# Side-chain swaps in a nanobody against an archaeal HxlR-type protein

An arginine on one of the target's β-strands stands out at this site, a positive charge with hydrophobic residues and helical surface nearby. The target is an HTH hxlR-type domain-containing protein from Candidatus Bathyarchaeota, possibly just one domain of it, and the binder is a 125-residue nanobody.

Target sequence: MTPKELKEDLKNLEDNFNFIFQKWSLEILYTLLLKNTAGFGDIKKILEVNSRTLSDKLKMLAKHNYITRKVDSGPPLRVEYSLTRKGKDTVLLALPLLYYSTSV

Starting nanobody: QVQLVESGGGSVQAGGSLRLSCAASGRTSSIFAMAWFRQAPGKERENVAVIEWDSGSTYYAESVKGRFTISRDNAKNTVYLQMNSLKPEDTAVYYCAADELPGADPFNPEFYDYWGQGTQVTVSS

In silico complex, binder last:
Amino acid sequence: MTPKELKEDLKNLEDNFNFIFQKWSLEILYTLLLKNTAGFGDIKKILEVNSRTLSDKLKMLAKHNYITRKVDSGPPLRVEYSLTRKGKDTVLLALPLLYYSTSV
Amino acid sequence: QVQLVESGGGSVQAGGSLRLSCAASGRTSSIFAMAWFRQAPGKERENVAVIEWDSGSTYYAESVKGRFTISRDNAKNTVYLQMNSLKPEDTAVYYCAADELPGADPFNPEFYDYWGQGTQVTVSS
């Protein structure tokens, strides 16, 4: 492995960590881990986050394949979010790290 | 900012048809979904139909499925609700709404910031 190849690998790792450690990302994934599925309003109430911030983050998490958005045929019709396998594995791997980092 | 103007409401006998129109103006490029809601006296505003802008996907409340059709004319930024086989229980004020929150729930009126004035639909037996 050349120094250039190592730098590119580290940049790719950094980009992935920067995304998943942005505010609200892991909190949303953890909420969905506990709830199995949740609607937009449910997540908003649990996390006490404004609608625009939550909407943007959910869109990005879905775009990166951490969560899925489905329309539940109802009645009534509603949007529900759930974890993908990637999303579940990510939060399960992140929880021990977060717990350790906040223990002193 | 988005402005919505509804038209096409009125009175009709049961079994009849009406077509509602909703013209959007202003910063329409940010619209994620448009929807029709209705509110009968003493009841909560309920979703009737949704059209998602990017996918073109349409959704309908069970009570209107097969009778109502939502559609759009992107050239005019206009959404329509074709209402066929109207029943007295369809009597309500119908509202057009626009949603700019792509992650939100387009079936819940709470997450819509832009609303038309409403148009009365009355179906007599």
């Amino acid at each position: 492995m050349t120094p250039k190849e190592l730098k590119e690998d580290l940049k790719n790792l950094e980009d992935n960590f920067n995304f998943i450690f942005q505010k609200w990302s892991l909190e949303i994934l953890y909420t969905l881990l506990l709830k199995n599925t949740a609607g937009f309003g449910d997540i908003k109430k649990i996390l006490e986050v404004n609608s625009r911030t939550l909407s943007d983050k959910l869109k990005m998490l879905a775009k990166h394949n951490y969560i899925t958005r489905k329309v539940d045929s109802g009645p009534p019709l509603r949007v529900e979010y759930s974890l993908t396998r990637k999303g579940k594995d990510t939060v399960l791997l992140a929880l021990p790290l977060l717990y350790y980092s906040t223990s002193v | 900012q988005v402005q919505l103007v509804e038209s096409g409401g009125g009175s009709v006998q049961a079994g009849g048809s009406l077509r509602l129109s909703c013209a959007a103006s202003g910063r329409t490029s940010s619209i994620f979904a448009m929807a029709w809601f209705r509110q009968a006296p003493g009841k909560e505003r309920e979703n009737v139909a949704v059209i998602e802008w990017d996918s073109g996907s349409t959704y309908y409340a069970e009570s209107v499925k097969g009778r109502f059709t939502i559609s759009r004319d992107n050239a005019k930024n206009t959404v329509y609700l074709q209402m066929n086989s109207l029943k007295p229980e369809d009597t309500a004020v119908y509202y057009c709404a626009a949603d700019e929150l792509p992650g939100a729930d387009p079936f819940n009126p709470e997450f819509y910031d832009y609303w038309g004035q409403g148009t009365q639909v009355t179906v007599s037996s």

All structures were computer models, and effects on binding were judged in silico, not measured. Numbering runs sequentially along each chain rather than following an antibody scheme.

At the start, the binder's CDR2 formed a salt bridge with that arginine, R69, while CDR3 supplied most of the other contacts. Each trial made one swap in the parent sequence, meaning the best design so far, and was compared with it.

## Trial 1: L101→G

The binder's L101, in CDR3, lay against S51, R52 and S55 on a target helix. With glycine there, the design underperformed badly in silico.

No reliable binding pose emerged. Leucine probably covered the nonpolar parts of these polar residues, which glycine cannot do, and the extra flexibility may have loosened the loop.

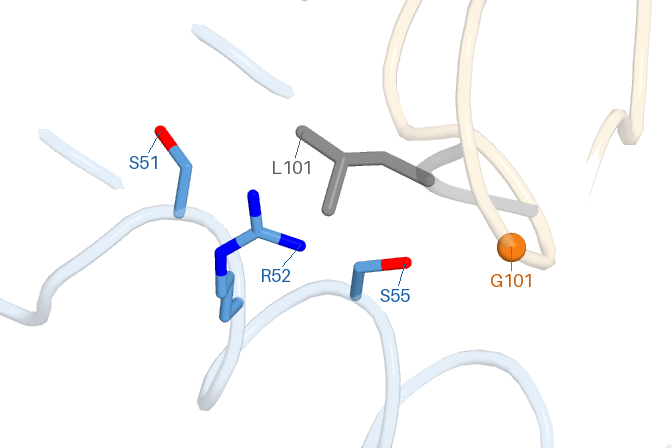
L101→G laid onto the parent's pose near target S51, R52 and S55, with the old side chain gray, the new residue orange and the target's residues blue. In every panel, a dashed line is a polar contact in that particular model; the text counts only contacts that most of the models share.

## Trial 2: P102→W

Next along CDR3, P102 touched only the target's K59. Tryptophan was predicted to stabilize the complex, and this variant became the parent sequence.

W102 contacted L58, K59 and A62, and its backbone hydrogen-bonded to S55. The broad indole ring likely covered hydrophobic helix surface beyond proline's reach. Elsewhere, binder F32 gained contact with target R69, while binder G103 lost its hydrogen bond to S55 and binder D105 lost its contacts with V79.

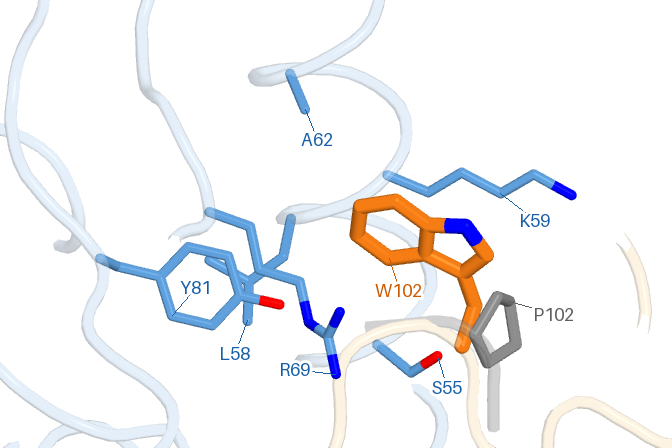
P102→W with target S55, L58, K59 and A62.

## Trial 3: F32→V

In CDR1, F32 now rested against target R69. Valine performed about the same in silico, so phenylalanine stayed.

V32 made no consistent target contact, and the backbone hydrogen bond from binder A104 to R69 also disappeared. Aromatic rings often pair well with arginine, but this pairing seemed dispensable.

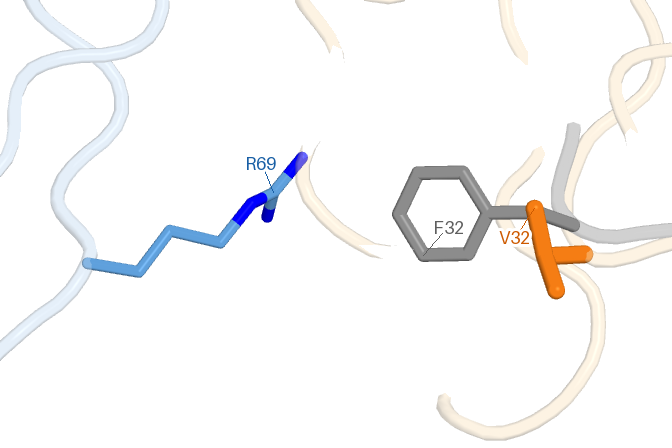
F32→V beside target R69.

## Trial 4: W102→S

The binder's W102 spanned target L58, K59 and A62, with a backbone hydrogen bond to S55. Shrinking it to serine was predicted to destabilize the complex severely.

S102 kept the hydrogen bond and the K59 contact but reached neither L58 nor A62. Binder F32 and A104 also let go of R69. The backbone bond evidently could not make up for the missing hydrophobic bulk.

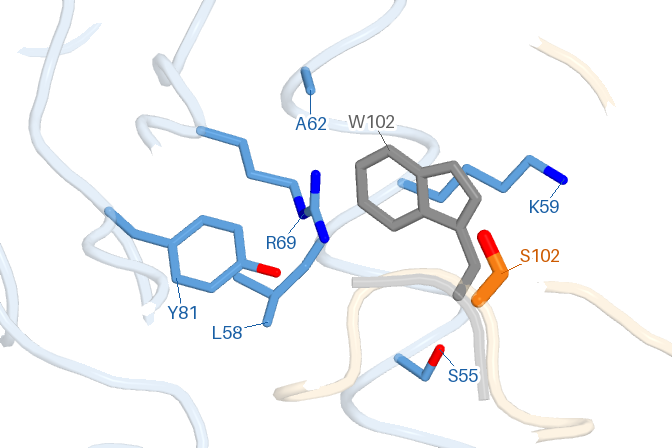
W102→S with target S55, L58, K59 and A62.

## Trial 5: G103→R

G103 in CDR3 hydrogen-bonded through its backbone to target Y81. The arginine variant underperformed its parent by a wide margin in silico.

It could not be placed on the target with confidence. A backbone lying this close may leave no room for a long side chain, and the added positive charge could have been repelled by target R52 and R69.

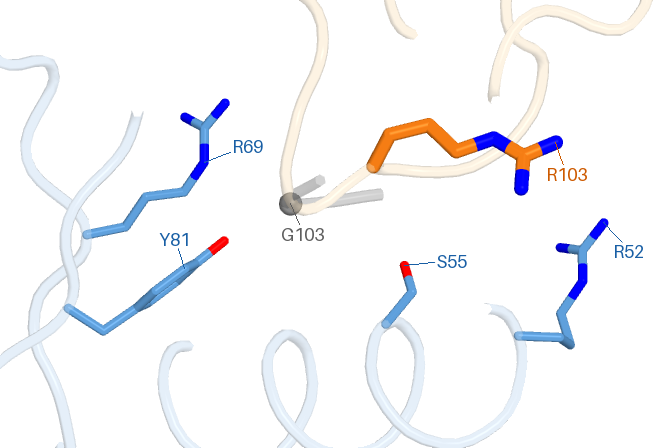
G103→R near target R52, S55, R69 and Y81.

## Trial 6: Y59→K

The binder's Y59, in CDR2, sat against target V71 and L77. Lysine was predicted to be strongly destabilizing.

The model found no dependable pose. A flat ring suits two aliphatic neighbors, whereas a flexible, charged chain probably covered them poorly.

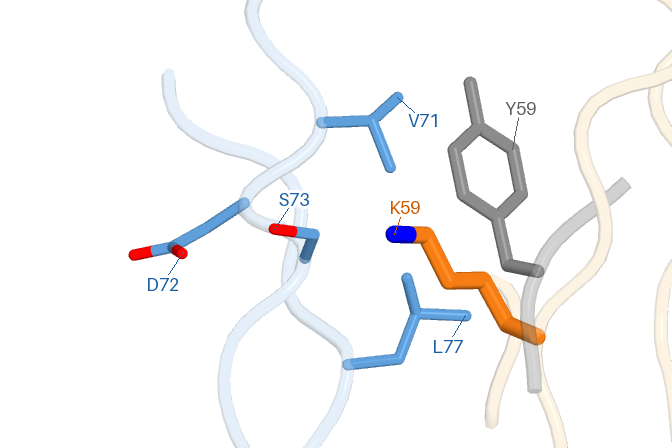
Y59→K near target V71 and L77.

## Trial 7: F111→D

Farther along CDR3, F111 contacted the target's F40. Aspartate underperformed in silico.

D111 had no stable target contact, and binder E100 lost a backbone hydrogen bond to R52. Binder W102 and D105 picked up contacts with R69 and V79, respectively, but these apparently did not compensate for losing the aromatic pair.

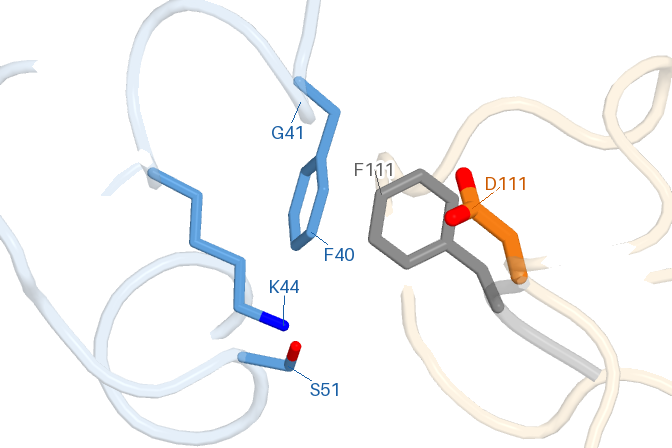
F111→D near target F40, G41 and K44.

## Trial 8: A104→M

The binder's A104 also touched target F40, and its backbone hydrogen-bonded to R69. Methionine left predicted stability essentially unchanged and was not carried forward.

M104 preserved both interactions, although the bond between binder E100 and target R52 was lost. There seemed to be room for a longer side chain but no net reward for it.

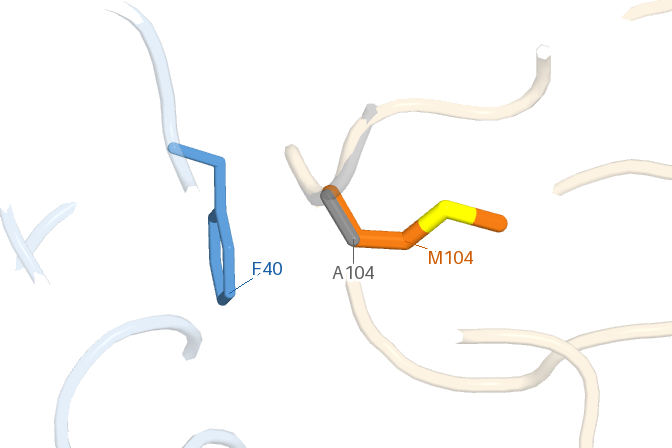
A104→M beside target F40.

## Trial 9: F107→E

F107 in CDR3 nestled against target V71, L77 and R78. A large predicted destabilization followed the swap to glutamate.

The pose became uncertain. Although R78 offered an opposite charge, the valine and leucine likely made this a poor place to bury a carboxylate.

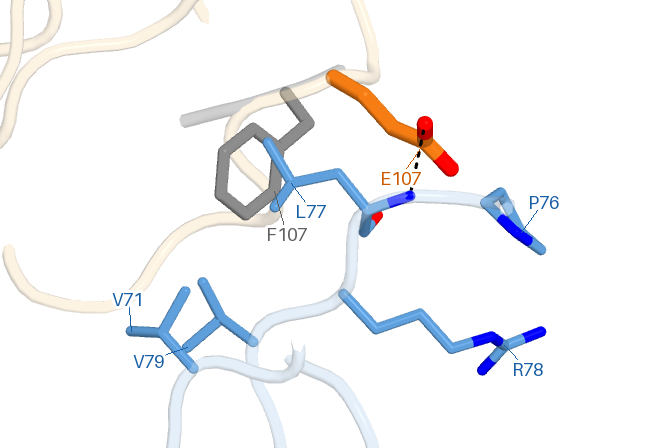
F107→E near target V71, L77 and R78.

## Trial 10: Y59→M

This swap put methionine in place of the CDR2 tyrosine that covered target V71 and L77. In silico, it underperformed heavily.

Again there was no trustworthy pose. Methionine is uncharged and hydrophobic, so lysine's charge was probably not the whole story. Tyrosine's ring shape, or perhaps its hydroxyl, appeared to matter.

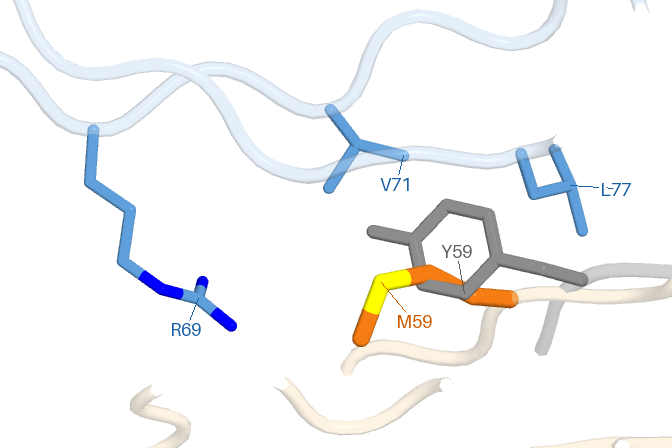
Y59→M near target R69, V71 and L77.

## Trial 11: W102→Q

Glutamine replaced the CDR3 tryptophan that lay over target L58, K59 and A62 and hydrogen-bonded to S55. The swap was predicted to destabilize the complex.

Q102 still touched K59 and formed a hydrogen bond with target D56, while binder E100 gained a salt bridge with R52. However, the L58, A62 and S55 contacts were gone, as were those of binder F32 and A104 with R69. New polar interactions may have softened the loss compared with serine, without replacing the indole's coverage.

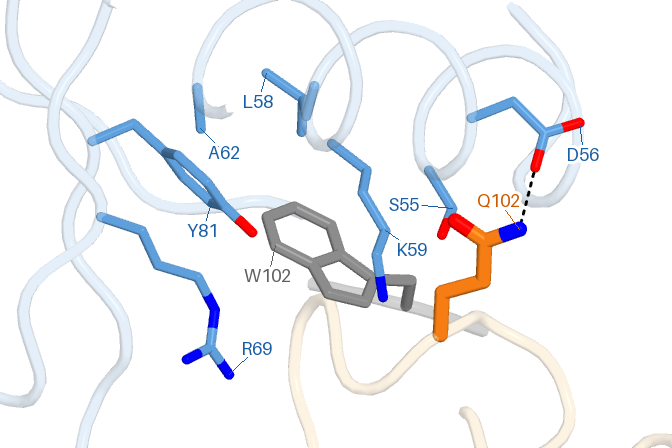
W102→Q with target S55, D56, L58, K59 and A62.

## Trial 12: E52→P

The binder's E52, in CDR2, formed the salt bridge with target R69. The proline variant fell far short of the parent sequence in silico.

No convincing pose was obtained. Proline removes the charge and also constrains the backbone, so either the lost salt bridge or a distorted CDR2 could have been responsible.

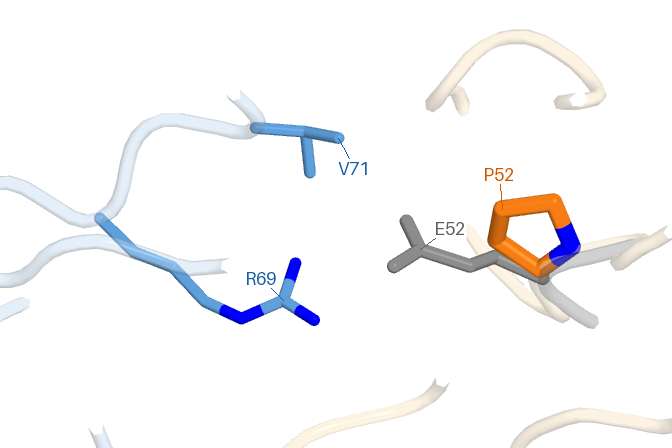
E52→P laid onto the parent's pose near target R69 and V71.

## Trial 13: F107→K

Here the CDR3 phenylalanine facing target V71, L77 and R78 became lysine. The complex was predicted to be greatly destabilized.

As with glutamate, the model did not settle on a pose. Since both charges gave the same result, losing the hydrophobic ring was a likelier explanation than repulsion from R78 alone.

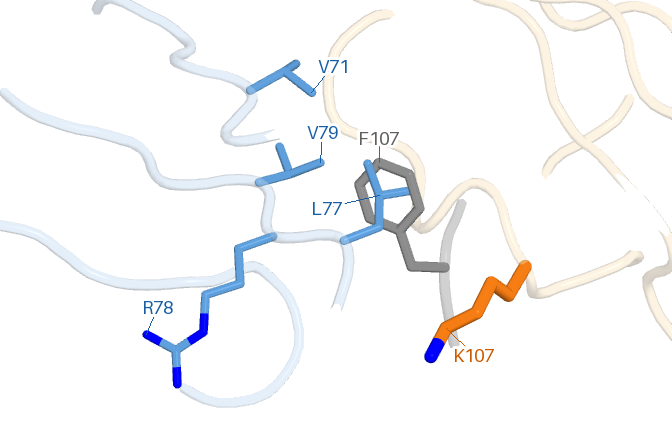
F107→K near target V71, L77, R78 and V79.

## Trial 14: A104→S

This swap added a hydroxyl to the CDR3 alanine that touched target F40 and hydrogen-bonded through its backbone to R69. Serine outperformed alanine in silico, and the parent sequence now carried both W102 and S104.

S104 made the same contacts as alanine, so they do not explain the gain. A small hydroxyl might help hold the loop's shape, but that is conjecture.

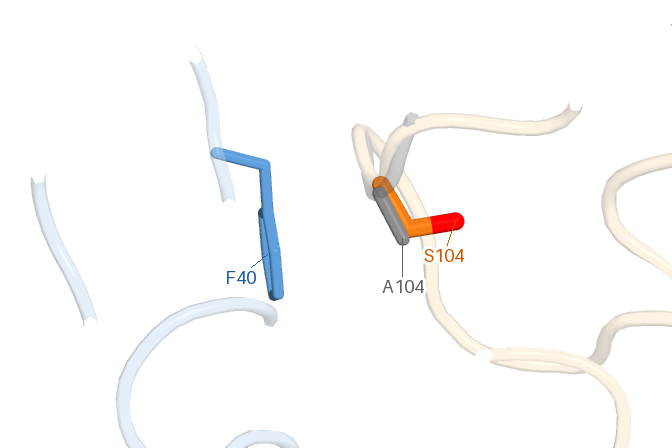
A104→S beside target F40.

## Trial 15: F111→Y

The binder's F111, resting on target F40, became tyrosine. Predicted stability hardly moved, and phenylalanine was retained.

Y111 kept the F40 contact. Taken with the aspartate result, this suggested that the ring was the useful part and the hydroxyl was merely tolerated.

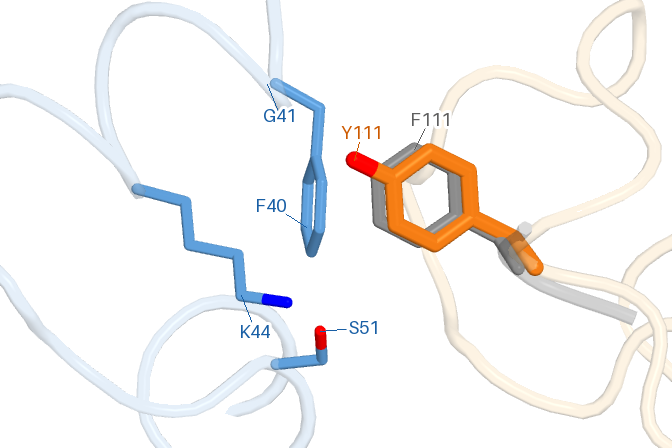
F111→Y near target F40, G41 and K44.

## Trial 16: Y59→P

Proline replaced the CDR2 tyrosine lying against target V71 and L77. The variant underperformed drastically in silico.

P59 made no lasting target contact. Binder P106 and F107 gained contacts with V79, while binder G103 lost a backbone hydrogen bond to R69. Like lysine and methionine, proline lacks an aromatic ring, and it may also have strained the backbone.

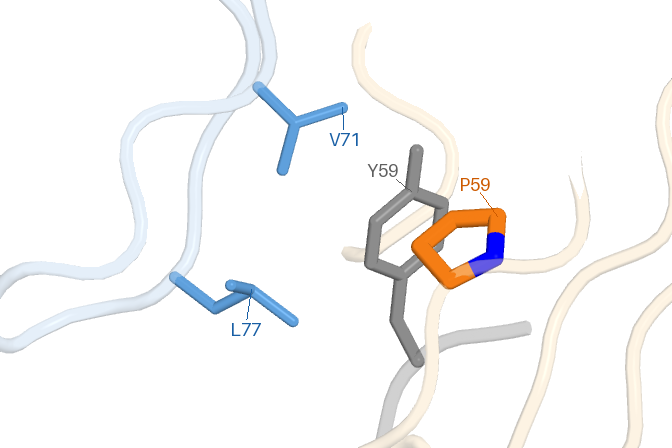
Y59→P near target V71 and L77.

## The resulting design

The best design carried P102→W and A104→S. It far outperformed the starting nanobody in silico, and its interface was predicted with confidence.

Final sequence: QVQLVESGGGSVQAGGSLRLSCAASGRTSSIFAMAWFRQAPGKERENVAVIEWDSGSTYYAESVKGRFTISRDNAKNTVYLQMNSLKPEDTAVYYCAADELWGSDPFNPEFYDYWGQGTQVTVSS

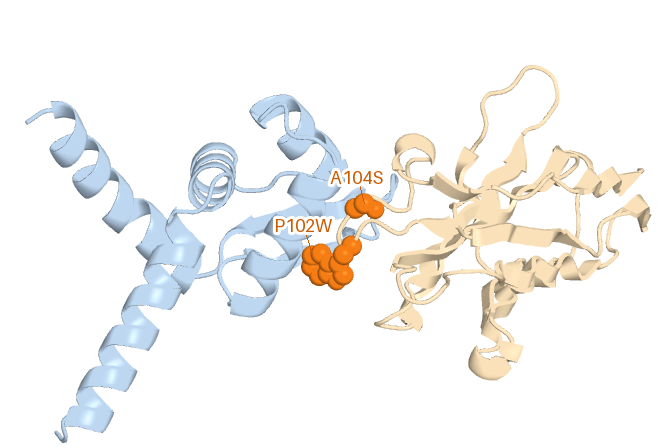
The whole final complex, with the target pale blue, the binder pale orange and the side chains changed by P102→W and A104→S as orange spheres.

## What this target wants from a binder

The predictions favor broad hydrophobic coverage of both the helical face and the strand region. On the helices, that means binder L101 against S51, R52 and S55, and a large aromatic, W102, over L58, K59 and A62. At target V71 and L77, they favor the binder's Y59 and F107 rings. Target F40 suits either phenylalanine or tyrosine at binder position 111.

Around target R69, the models favor keeping the binder's E52 salt bridge and the close backbone approach of G103 and S104, though only one replacement each was tried at 52 and 103. Serine was preferred at 104, where alanine and methionine were about equal. Binder position 32 tolerated losing its ring.

The predictions argue against charges in place of the aromatics at binder positions 59, 107 and 111, and against methionine or proline at 59. They also disfavor stripping the side chain from 101, smaller polar residues at 102, arginine at 103 and proline at 52.